# Mutating a minibinder against a Bacillales HIT family protein

The target, a HIT family protein from Bacillales: MTSCVFCKIVEGSLPSEKIYEDEHVVAFMNIMPVTKGHVLLIPKNHRENIYDMTEEEASNLFAVAPKIANILKEEFNPAGMNLLQNNGSHADQSVFHFHLHFIPRFDETDGYSSNWNPKVEEFTQDRIKEIAVQIRNRFGQE

The starting design, a 63-residue minibinder: RSARELFYEALAEEWIEYFEDPEEKERLAKILKKFSKEVREFMLEYLKENNLKQYEEFKKYMQ

Here is the predicted structure of the unmutated complex.
């Protein structure tokens, strides 16, 4: 991709602090980190998001993810860690090259938080069961 | 120039291509508003110096 900022990082035309690289993936420090050790792991091939990843690419990428997470845990001893991957602008994707965030968590001063609002009245148990059937039927076309 | 400045200059150039797609403009406007004011102003200044036409397009979405 001629204009993708992450492709430019992969090819070396933009500076980055790479911490891991193999034939399929590269990991580097987020330039605007929300916590200490905020790392991004990306495929070298330009894939916009999860819908464009091949099974092989996803397997290669996630095989590396535990290695990175354990290194961050050992080095910084965080209280926890969020792994986050956003697909589409409505889900806060702002760079359209698949990237998995590693966000070590330390305390309430972290630059990251999540805010969930469960809609239990809208999604009754019967409604959940109906939705599960719809999803299972899609897999049943195997 | 710093690594952050180079990154956001490159991001501004990437977004120029997206603004040429009319279906993507409104989607990108929502993303632009999520950037900090400081980042948005940096990107605008870069565009003003390097691509006046797209500067005017970008400026419309910086409310």
């Amino acid at each position: 991709m001629t204009s993708c900022v992450f492709c430019k990082i992969v090819e070396g035309s933009l500076p980055s602090e790479k911490i891991y690289e193999d034939e399929h993936v590269v990991a580097f420090m987020n330039i605007m980190p929300v916590t200490k050790g905020h790392v991004l792991l990306i495929p070298k091939n330009h894939r916009e998001n999860i819908y464009d990843m091949t099974e092989e690419e996803a397997s290669n990428l996630f095989a590396v993810a535990p290695k990175i997470a354990n290194i961050l845990k050992e080095e910084f001893n965080p209280a926890g860690m969020n792994l986050l991957q956003n697909n589409g602008s409505h889900a806060d994707q702002s760079v359209f090259h698949f990237h998995l965030h590693f966000i070590p968590r330390f305390d309430e001063t972290d630059g990251y938080s999540s805010n969930w609002n469960p809609k239990v009245e809208e999604f009754t148990q019967d409604r959940i069961k109906e939705i599960a059937v719809q999803i299972r039927n899609r897999f049943g076309q195997e | 120039r710093s690594a952050r400045e180079l990154f956001y200059e490159a991001l501004a150039e990437e977004w120029i291509e997206y603004f040429e797609d009319p279906e993507e403009k409104e989607r990108l406007a929502k993303i632009l508003k999520k950037f900090s004011k400081e980042v948005r102003e940096f990107m605008l200044e870069y565009l003003k110096e390097n691509n006046l036409k797209q500067y005017e397009e970008f400026k419309k979405y910086m409310q």

The site combined two target regions. One included Ser3, Cys4, helical Val5 and Phe6, and loop residues Leu14, Pro15, Ile31 and Met32; it faced the binder's first helix. The other, a loop from Ser89 to Phe96, mostly faced the second helix.

All structures and outcomes here were computed, and none was tested experimentally. Each step mutated the baseline, meaning the best binder so far.

## Step 1

Arg4 to Thr, Leu6 to Phe, Phe7 to Leu and Glu17 to Gln had a strongly detrimental predicted effect on affinity. These first-helix residues had made hydrogen bonds to the target's Ser3 and Ile31 backbone and packed against its Val5, Phe6, Pro15, Ile31 and Met32. The variant could not be placed reliably, and no single mutation could be blamed.

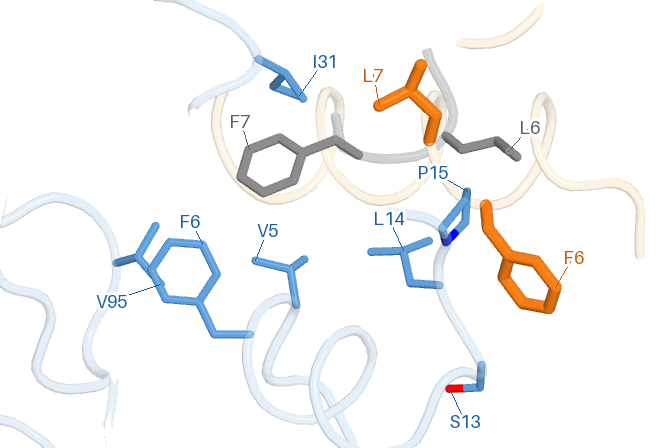
Phe7 to Leu and Leu6 to Phe (old side chains gray, new orange), near target residues (blue) including Val5, Phe6, Pro15 and Ile31. Here and below, any dashes link polar atoms that lie close in one sampled model; only those that persist from model to model count as bonds in the text.

## Step 2

Phe7 to Gly with Phe35 to Gln marked a large predicted regression from the baseline, leaving no dependable pose. Binder Phe7 had rested on the target's Val5, Phe6 and Ile31, and loop residue Phe35 on its Ser94. Glycine offers no side chain and destabilizes helices, a plausible cause, although the glutamine may also have contributed.

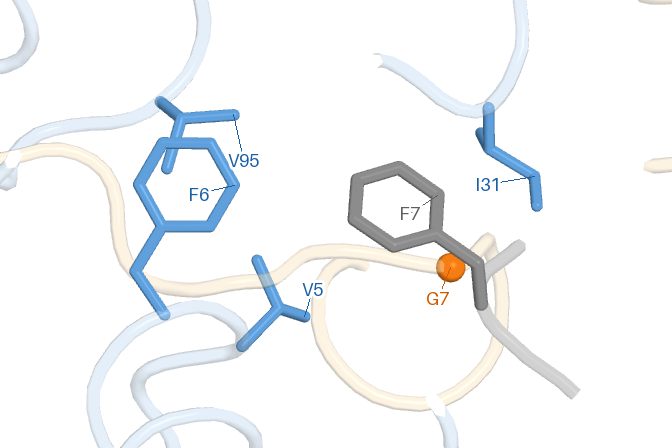
Phe7 to Gly, overlaid on the earlier pose, with target Val5, Phe6, Ile31 and Val95.

## Step 3

My guess from the modelling was that Glu17 to Phe weakened binding. The glutamate, on the first helix, had formed a hydrogen bond with target Ser3, which a phenyl ring cannot replace. The new pose was uncertain, but the result suggested that this position suited a polar side chain.

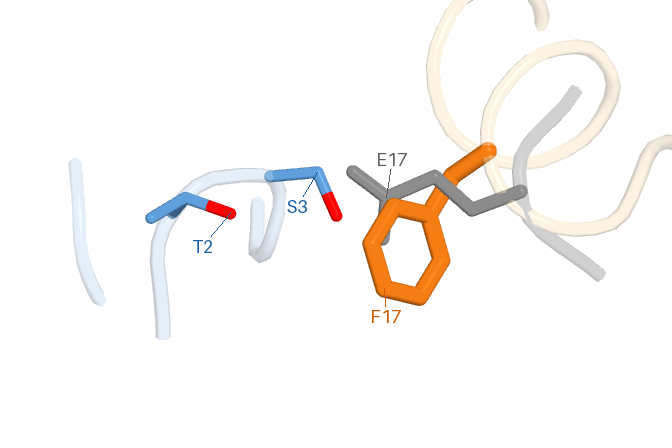
Glu17 to Phe, overlaid on the earlier pose, with target Thr2 and Ser3.

## Step 4

The predicted effect of Arg4 to Met, Arg27 to Leu, Ile31 to Leu and Phe35 to Ser was weaker binding. Binder Arg27 and Ile31, on the second helix, had lain against target Ser89, with Ile31 also reaching Ser94 and Phe96. Methionine could not reproduce arginine's hydrogen bonding at position 4, but without a trustworthy pose the cause stayed open.

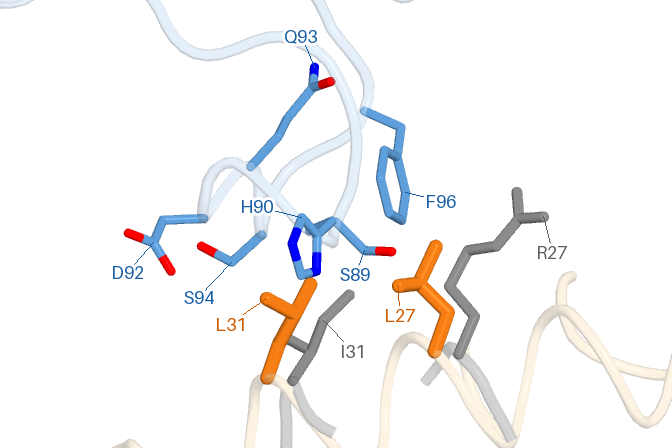
Ile31 to Leu and Arg27 to Leu, overlaid on the earlier pose, with target Ser89, His90, Ser94 and Phe96.

## Step 5

Ala3 to Gly, Phe7 to Arg, Leu11 to Val and Glu14 to Leu were predicted to be very detrimental to affinity. Binder Phe7, Leu11 and Glu14 had all engaged target Val5, the first two by packing and the last through a backbone hydrogen bond. No clear pose emerged, perhaps because a charge now faced a hydrophobic patch while a polar contact had been removed.

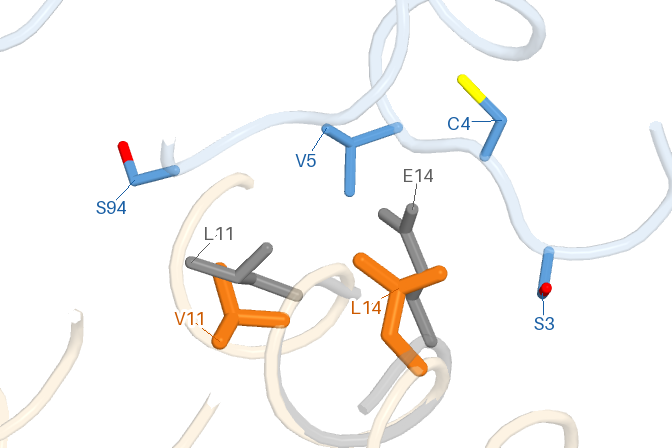
Glu14 to Leu and Leu11 to Val, overlaid on the earlier pose, with target Ser3, Cys4, Val5 and Ser94.

## Step 6

Tyr18 to Ala with Glu57 to Gln gave a large predicted improvement and became the baseline. The tyrosine, on the first helix, had packed against target Phe96, which alanine only grazed. Binder Glu14 now packed on Phe96 and hydrogen-bonded to its backbone, while Leu11 reached target Val95. Contacts with the target's Ser3, Leu14 and Ser94 loosened.

Removing the ring may have let the helix settle closer to this loop. Position 57, on the fourth helix, made no lasting target contact, but neither mutation was tested alone.

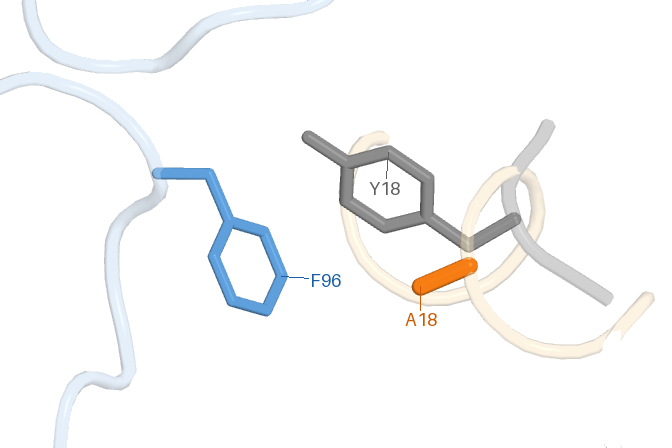
Tyr18 to Ala beside target Phe96.

## Step 7

Arg4 to Leu, I expected from the modelling, weakened binding greatly. The arginine had packed on the target's Ile31 and Met32 and hydrogen-bonded to the Ile31 backbone. Leucine is shorter and has no side-chain donor, and the variant had no reliable pose. This lone mutation suggested that hydrophobic packing was not enough here.

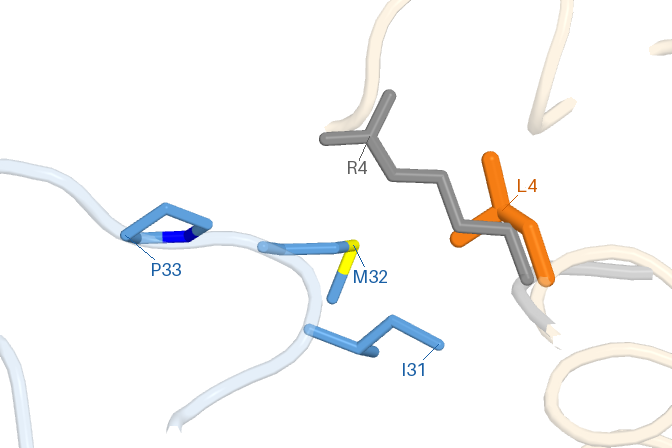
Arg4 to Leu with target Ile31, Met32 and Pro33.

## Step 8

With Ala3 to Pro and Glu24 to Asp, the predicted result was much weaker binding. Proline, like alanine, merely brushed the target's Pro15 and Ile31. On the second helix, the shorter aspartate lost the glutamate's hydrogen bond to target Ser89. Binder Leu11 also came away from target Val5 and Val95, and Glu14 stopped packing on Phe96, so the changes spread beyond the mutated sites.

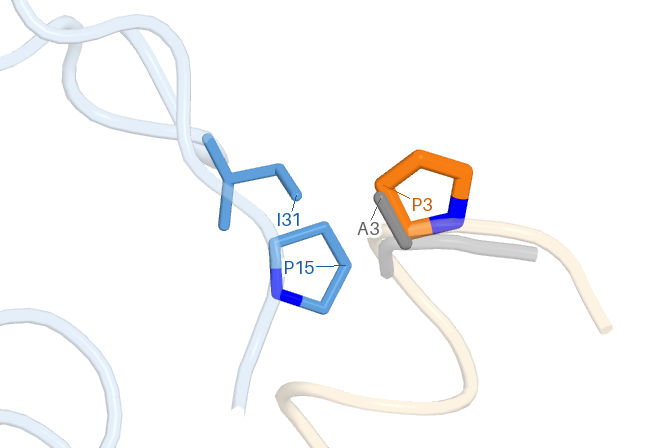
Ala3 to Pro with target Pro15 and Ile31.

## Step 9

For Ala3 to Pro with Lys30 to Gln, the computed effect on affinity was strongly detrimental. Position 3 still only skimmed the target, and position 30, on the second helix, had no stable contact either way. Binder Trp15 gained packing on target Ser94 while Leu11 lost Val95, an exchange that hardly explained so large a drop.

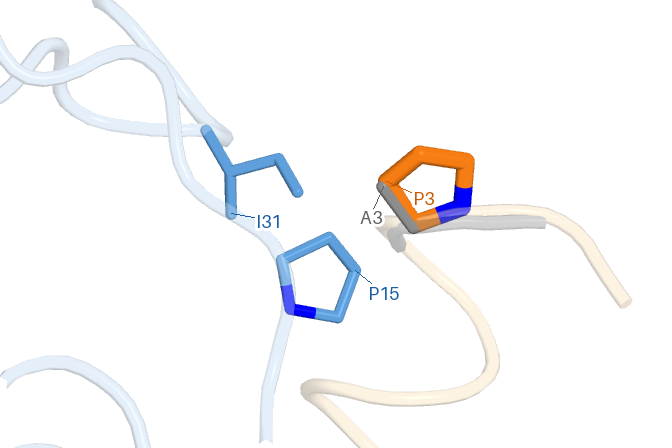
Ala3 to Pro near target Pro15 and Ile31.

## Step 10

Val39 to Ala was a predicted improvement and was carried forward. Both side chains, on the third helix, made only glancing contact with target Met32. Around them, binder Phe7 and Phe35 gained packing on Met32, and Ala10 regained target Leu14. In exchange, Arg4 let go of Met32, Phe7 of Phe6, and Leu11 of Val95. The smaller residue may have made room for the two rings to gather around the methionine.

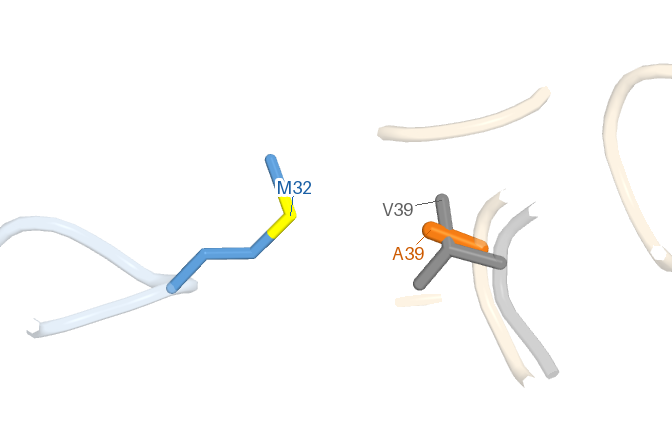
Val39 to Ala beside target Met32.

## Step 11

My reading of the prediction was that Ala3 to Ile with Glu14 to Asp weakened binding. Isoleucine added packing on target Pro15. However, Glu14 had hydrogen-bonded to the backbones of target Val5 and Phe96, bridging both regions of the site, whereas aspartate only leaned on Ser3. Binder Leu11 also lost Val5, and Phe7 traded Met32 for Phe6. Being one methylene shorter, the acid probably could not span the gap, though it was not tested alone.

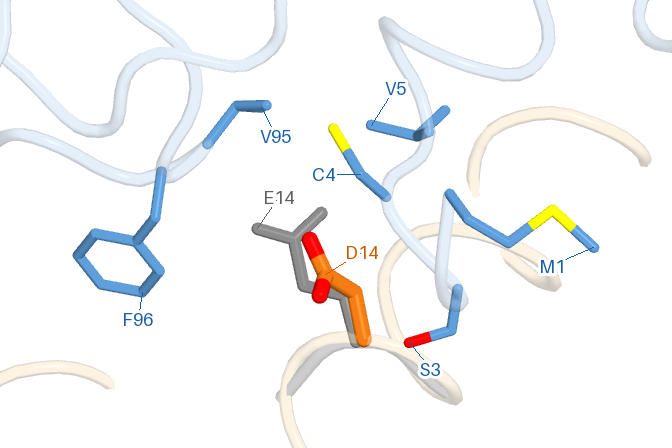
Glu14 to Asp with target Ser3, Val5, Val95 and Phe96.

## Step 12

The expected effect of Glu13 to Pro, Arg27 to Ile, Leu28 to Lys and Phe35 to Tyr was to make predicted binding far weaker. Binder Glu13 had formed a salt bridge with target Lys8, Arg27 had packed on Ser89 and His90, and Phe35 on Met32. Proline removed the charge and might have kinked the first helix, but the pose was too uncertain to tell.

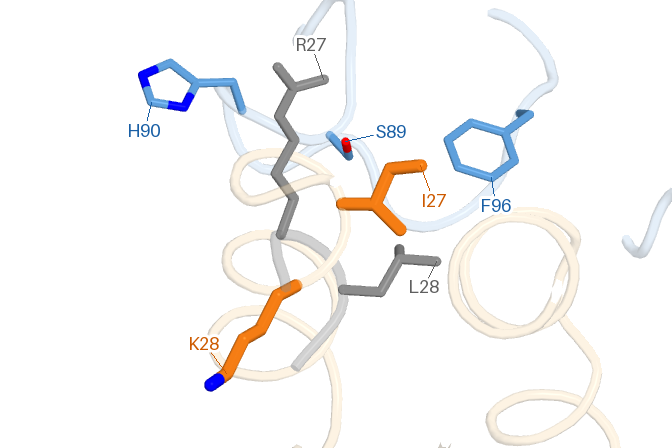
Arg27 to Ile and Leu28 to Lys, overlaid on the earlier pose, with target Ser89, His90 and Phe96.

## Step 13

Arg4 to Leu, Tyr8 to Phe, Leu11 to Ile and Leu28 to Glu were strongly detrimental to predicted affinity, with no credible pose. Binder Tyr8 had packed on target Met32 and Leu11 on Val5, while Leu28 had only brushed Ser89 and Phe96. Arg4 to Leu had been damaging alone in step 7, so little could be inferred about its companions.

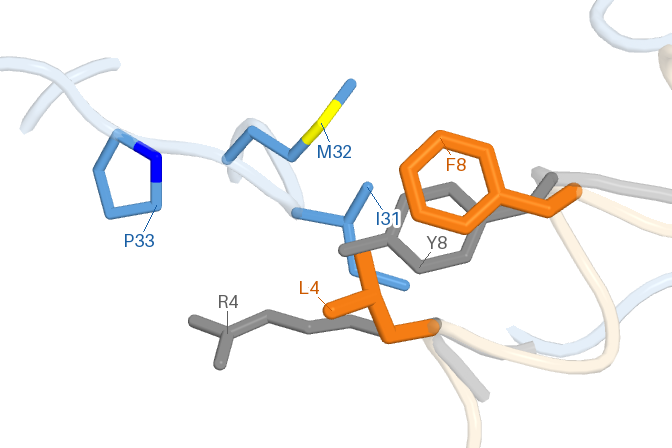
Arg4 to Leu and Tyr8 to Phe with target Ile31, Met32 and Pro33.

## Step 14

Glu14 to Lys produced a large predicted regression, and the binder could not be positioned with confidence. The glutamate's carboxylate had presumably accepted hydrogen bonds from the backbone amides of target Val5 and Phe96. Lysine's positive end can only donate. Together with the leucine and aspartate variants, this suggested a need for an acceptor of the right length.

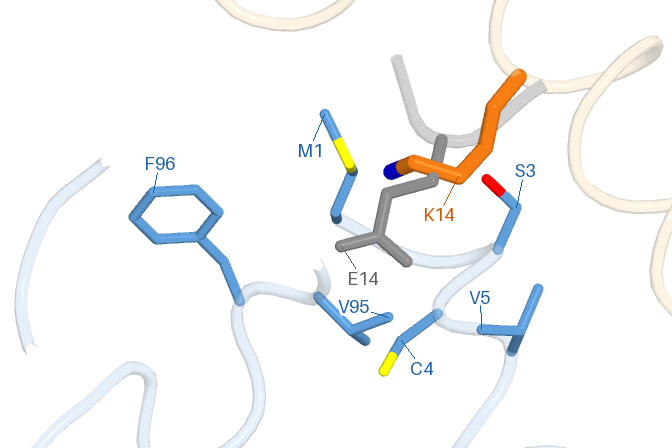
Glu14 to Lys with target Ser3, Val5, Val95 and Phe96.

## Step 15

I took the modelling to mean that Phe19 to Ser, Glu24 to Asp, Arg27 to Asn and Gln54 to Thr strengthened binding, and all four entered the baseline. Asn27 kept the arginine's packing on the target's Ser89 and His90 and added a hydrogen bond to Ser89. Asp24 retained its own bond to Ser89, unlike in step 8, so aspartate was not inherently too short. Binder Ile31 left Ser89, and Phe7 regained target Phe6.

Two compact polar residues may have suited the serine well. Positions 19 and 54 had no persistent target contact, but the credit could not be divided.

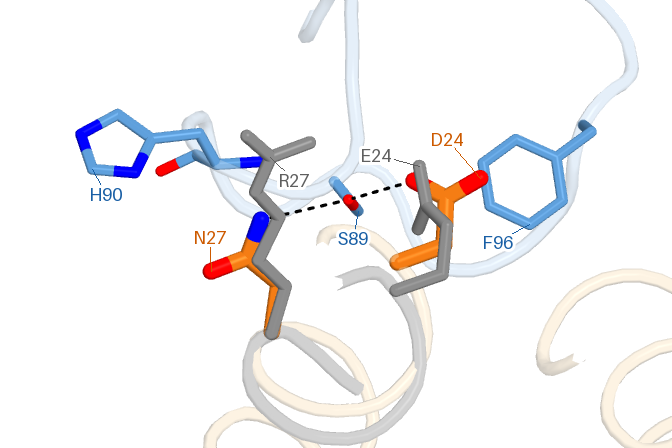
Arg27 to Asn and Glu24 to Asp with target Ser89, His90 and Phe96.

## Step 16

Arg4 to Tyr, Leu11 to Lys, Asn27 to Asp and Phe35 to Thr were predicted to make binding far weaker. The old residues had engaged the target's Ile31, Val5, Ser89 and Met32, respectively. Placing a charge against Val5 and removing a ring from Met32 were both plausible penalties, but no convincing pose remained to check.

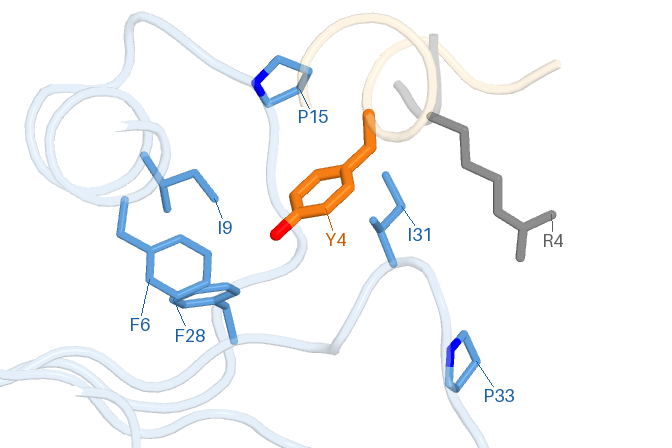
Arg4 to Tyr, overlaid on the earlier pose, with target Phe6, Pro15, Ile31 and Pro33.

## Step 17

The predicted effect of Ala3 to Pro with Glu23 to Gln on affinity was detrimental. Proline again just grazed the target's Pro15 and Ile31, and position 23, on the second helix, lost a faint touch on target Ser89. These contacts explained little. Every variant carrying Pro3 had fallen behind, though always with a second mutation.

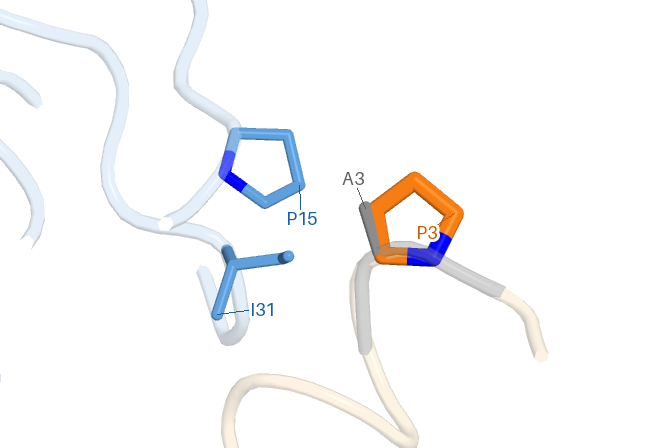
Ala3 to Pro alongside target Pro15 and Ile31.

## Step 18

Lys30 to Gln alone was a large predicted regression from the baseline. Neither side chain contacted the target consistently. Binder Trp15 lost its packing on target Ser94, yet that contact had appeared in step 9, which also included Gln30 and fared poorly. An effect on charge or helix stability was possible, but the contacts gave no answer.

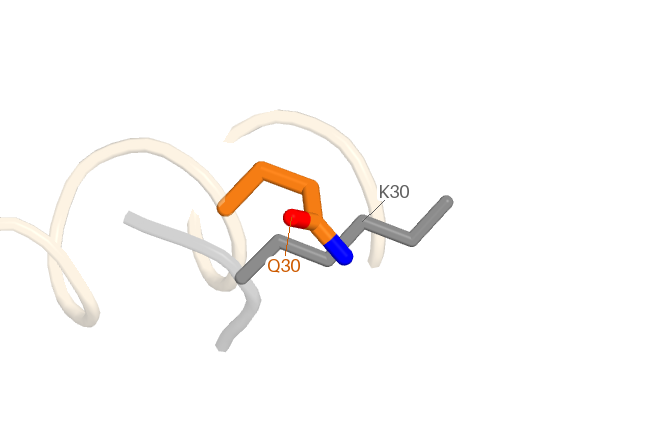
Lys30 to Gln, with the old binder overlaid on the new pose and no target residue close enough to draw.

## The final design and the target's preferences

The best design came from step 15: RSARELFYEALAEEWIEASEDPEDKENLAKILKKFSKEAREFMLEYLKENNLKTYEQFKKYMQ

It carried Tyr18 to Ala, Phe19 to Ser, Glu24 to Asp, Arg27 to Asn, Val39 to Ala, Gln54 to Thr and Glu57 to Gln. It had a confidently modelled interface and was predicted to bind far better than the start.

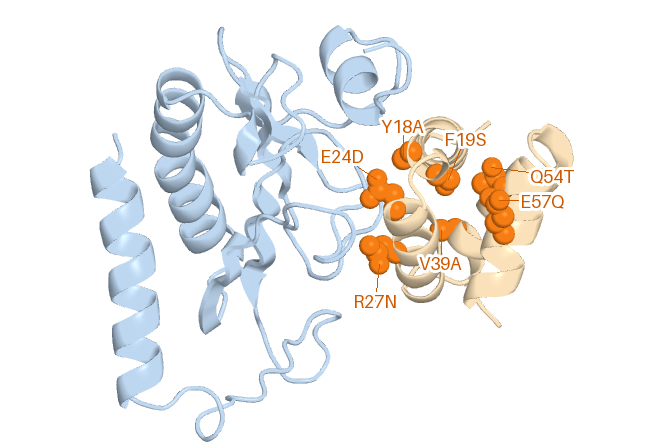
The final complex, with the target pale blue, the binder pale orange and side chains that differ from the start as orange spheres.

The predictions favored polar anchors around a hydrophobic center. Single mutations supported Arg4 against the target's Ile31 backbone, Glu14 between its Val5 and Phe96 backbones, and Glu17 against its Ser3. Evidence for the center came from contacts and combined mutations: aromatic binder Phe7, Tyr8 and Phe35 surrounded target Met32, while Phe7 and Leu11 covered Val5.

Along the other target loop, the favored design set Asp24 and Asn27 against Ser89, Lys34 against Asp92, Trp15 and binder Ile31 against Ser94, and Leu28 against Phe96. Alanine was preferred at binder position 39 and probably at 18.

The predictions argued against hydrophobic replacements for the anchors, shortening or reversing the charge of Glu14, and replacing Lys30 with glutamine. More tentatively, they disfavored proline at position 3 and charges in the hydrophobic center.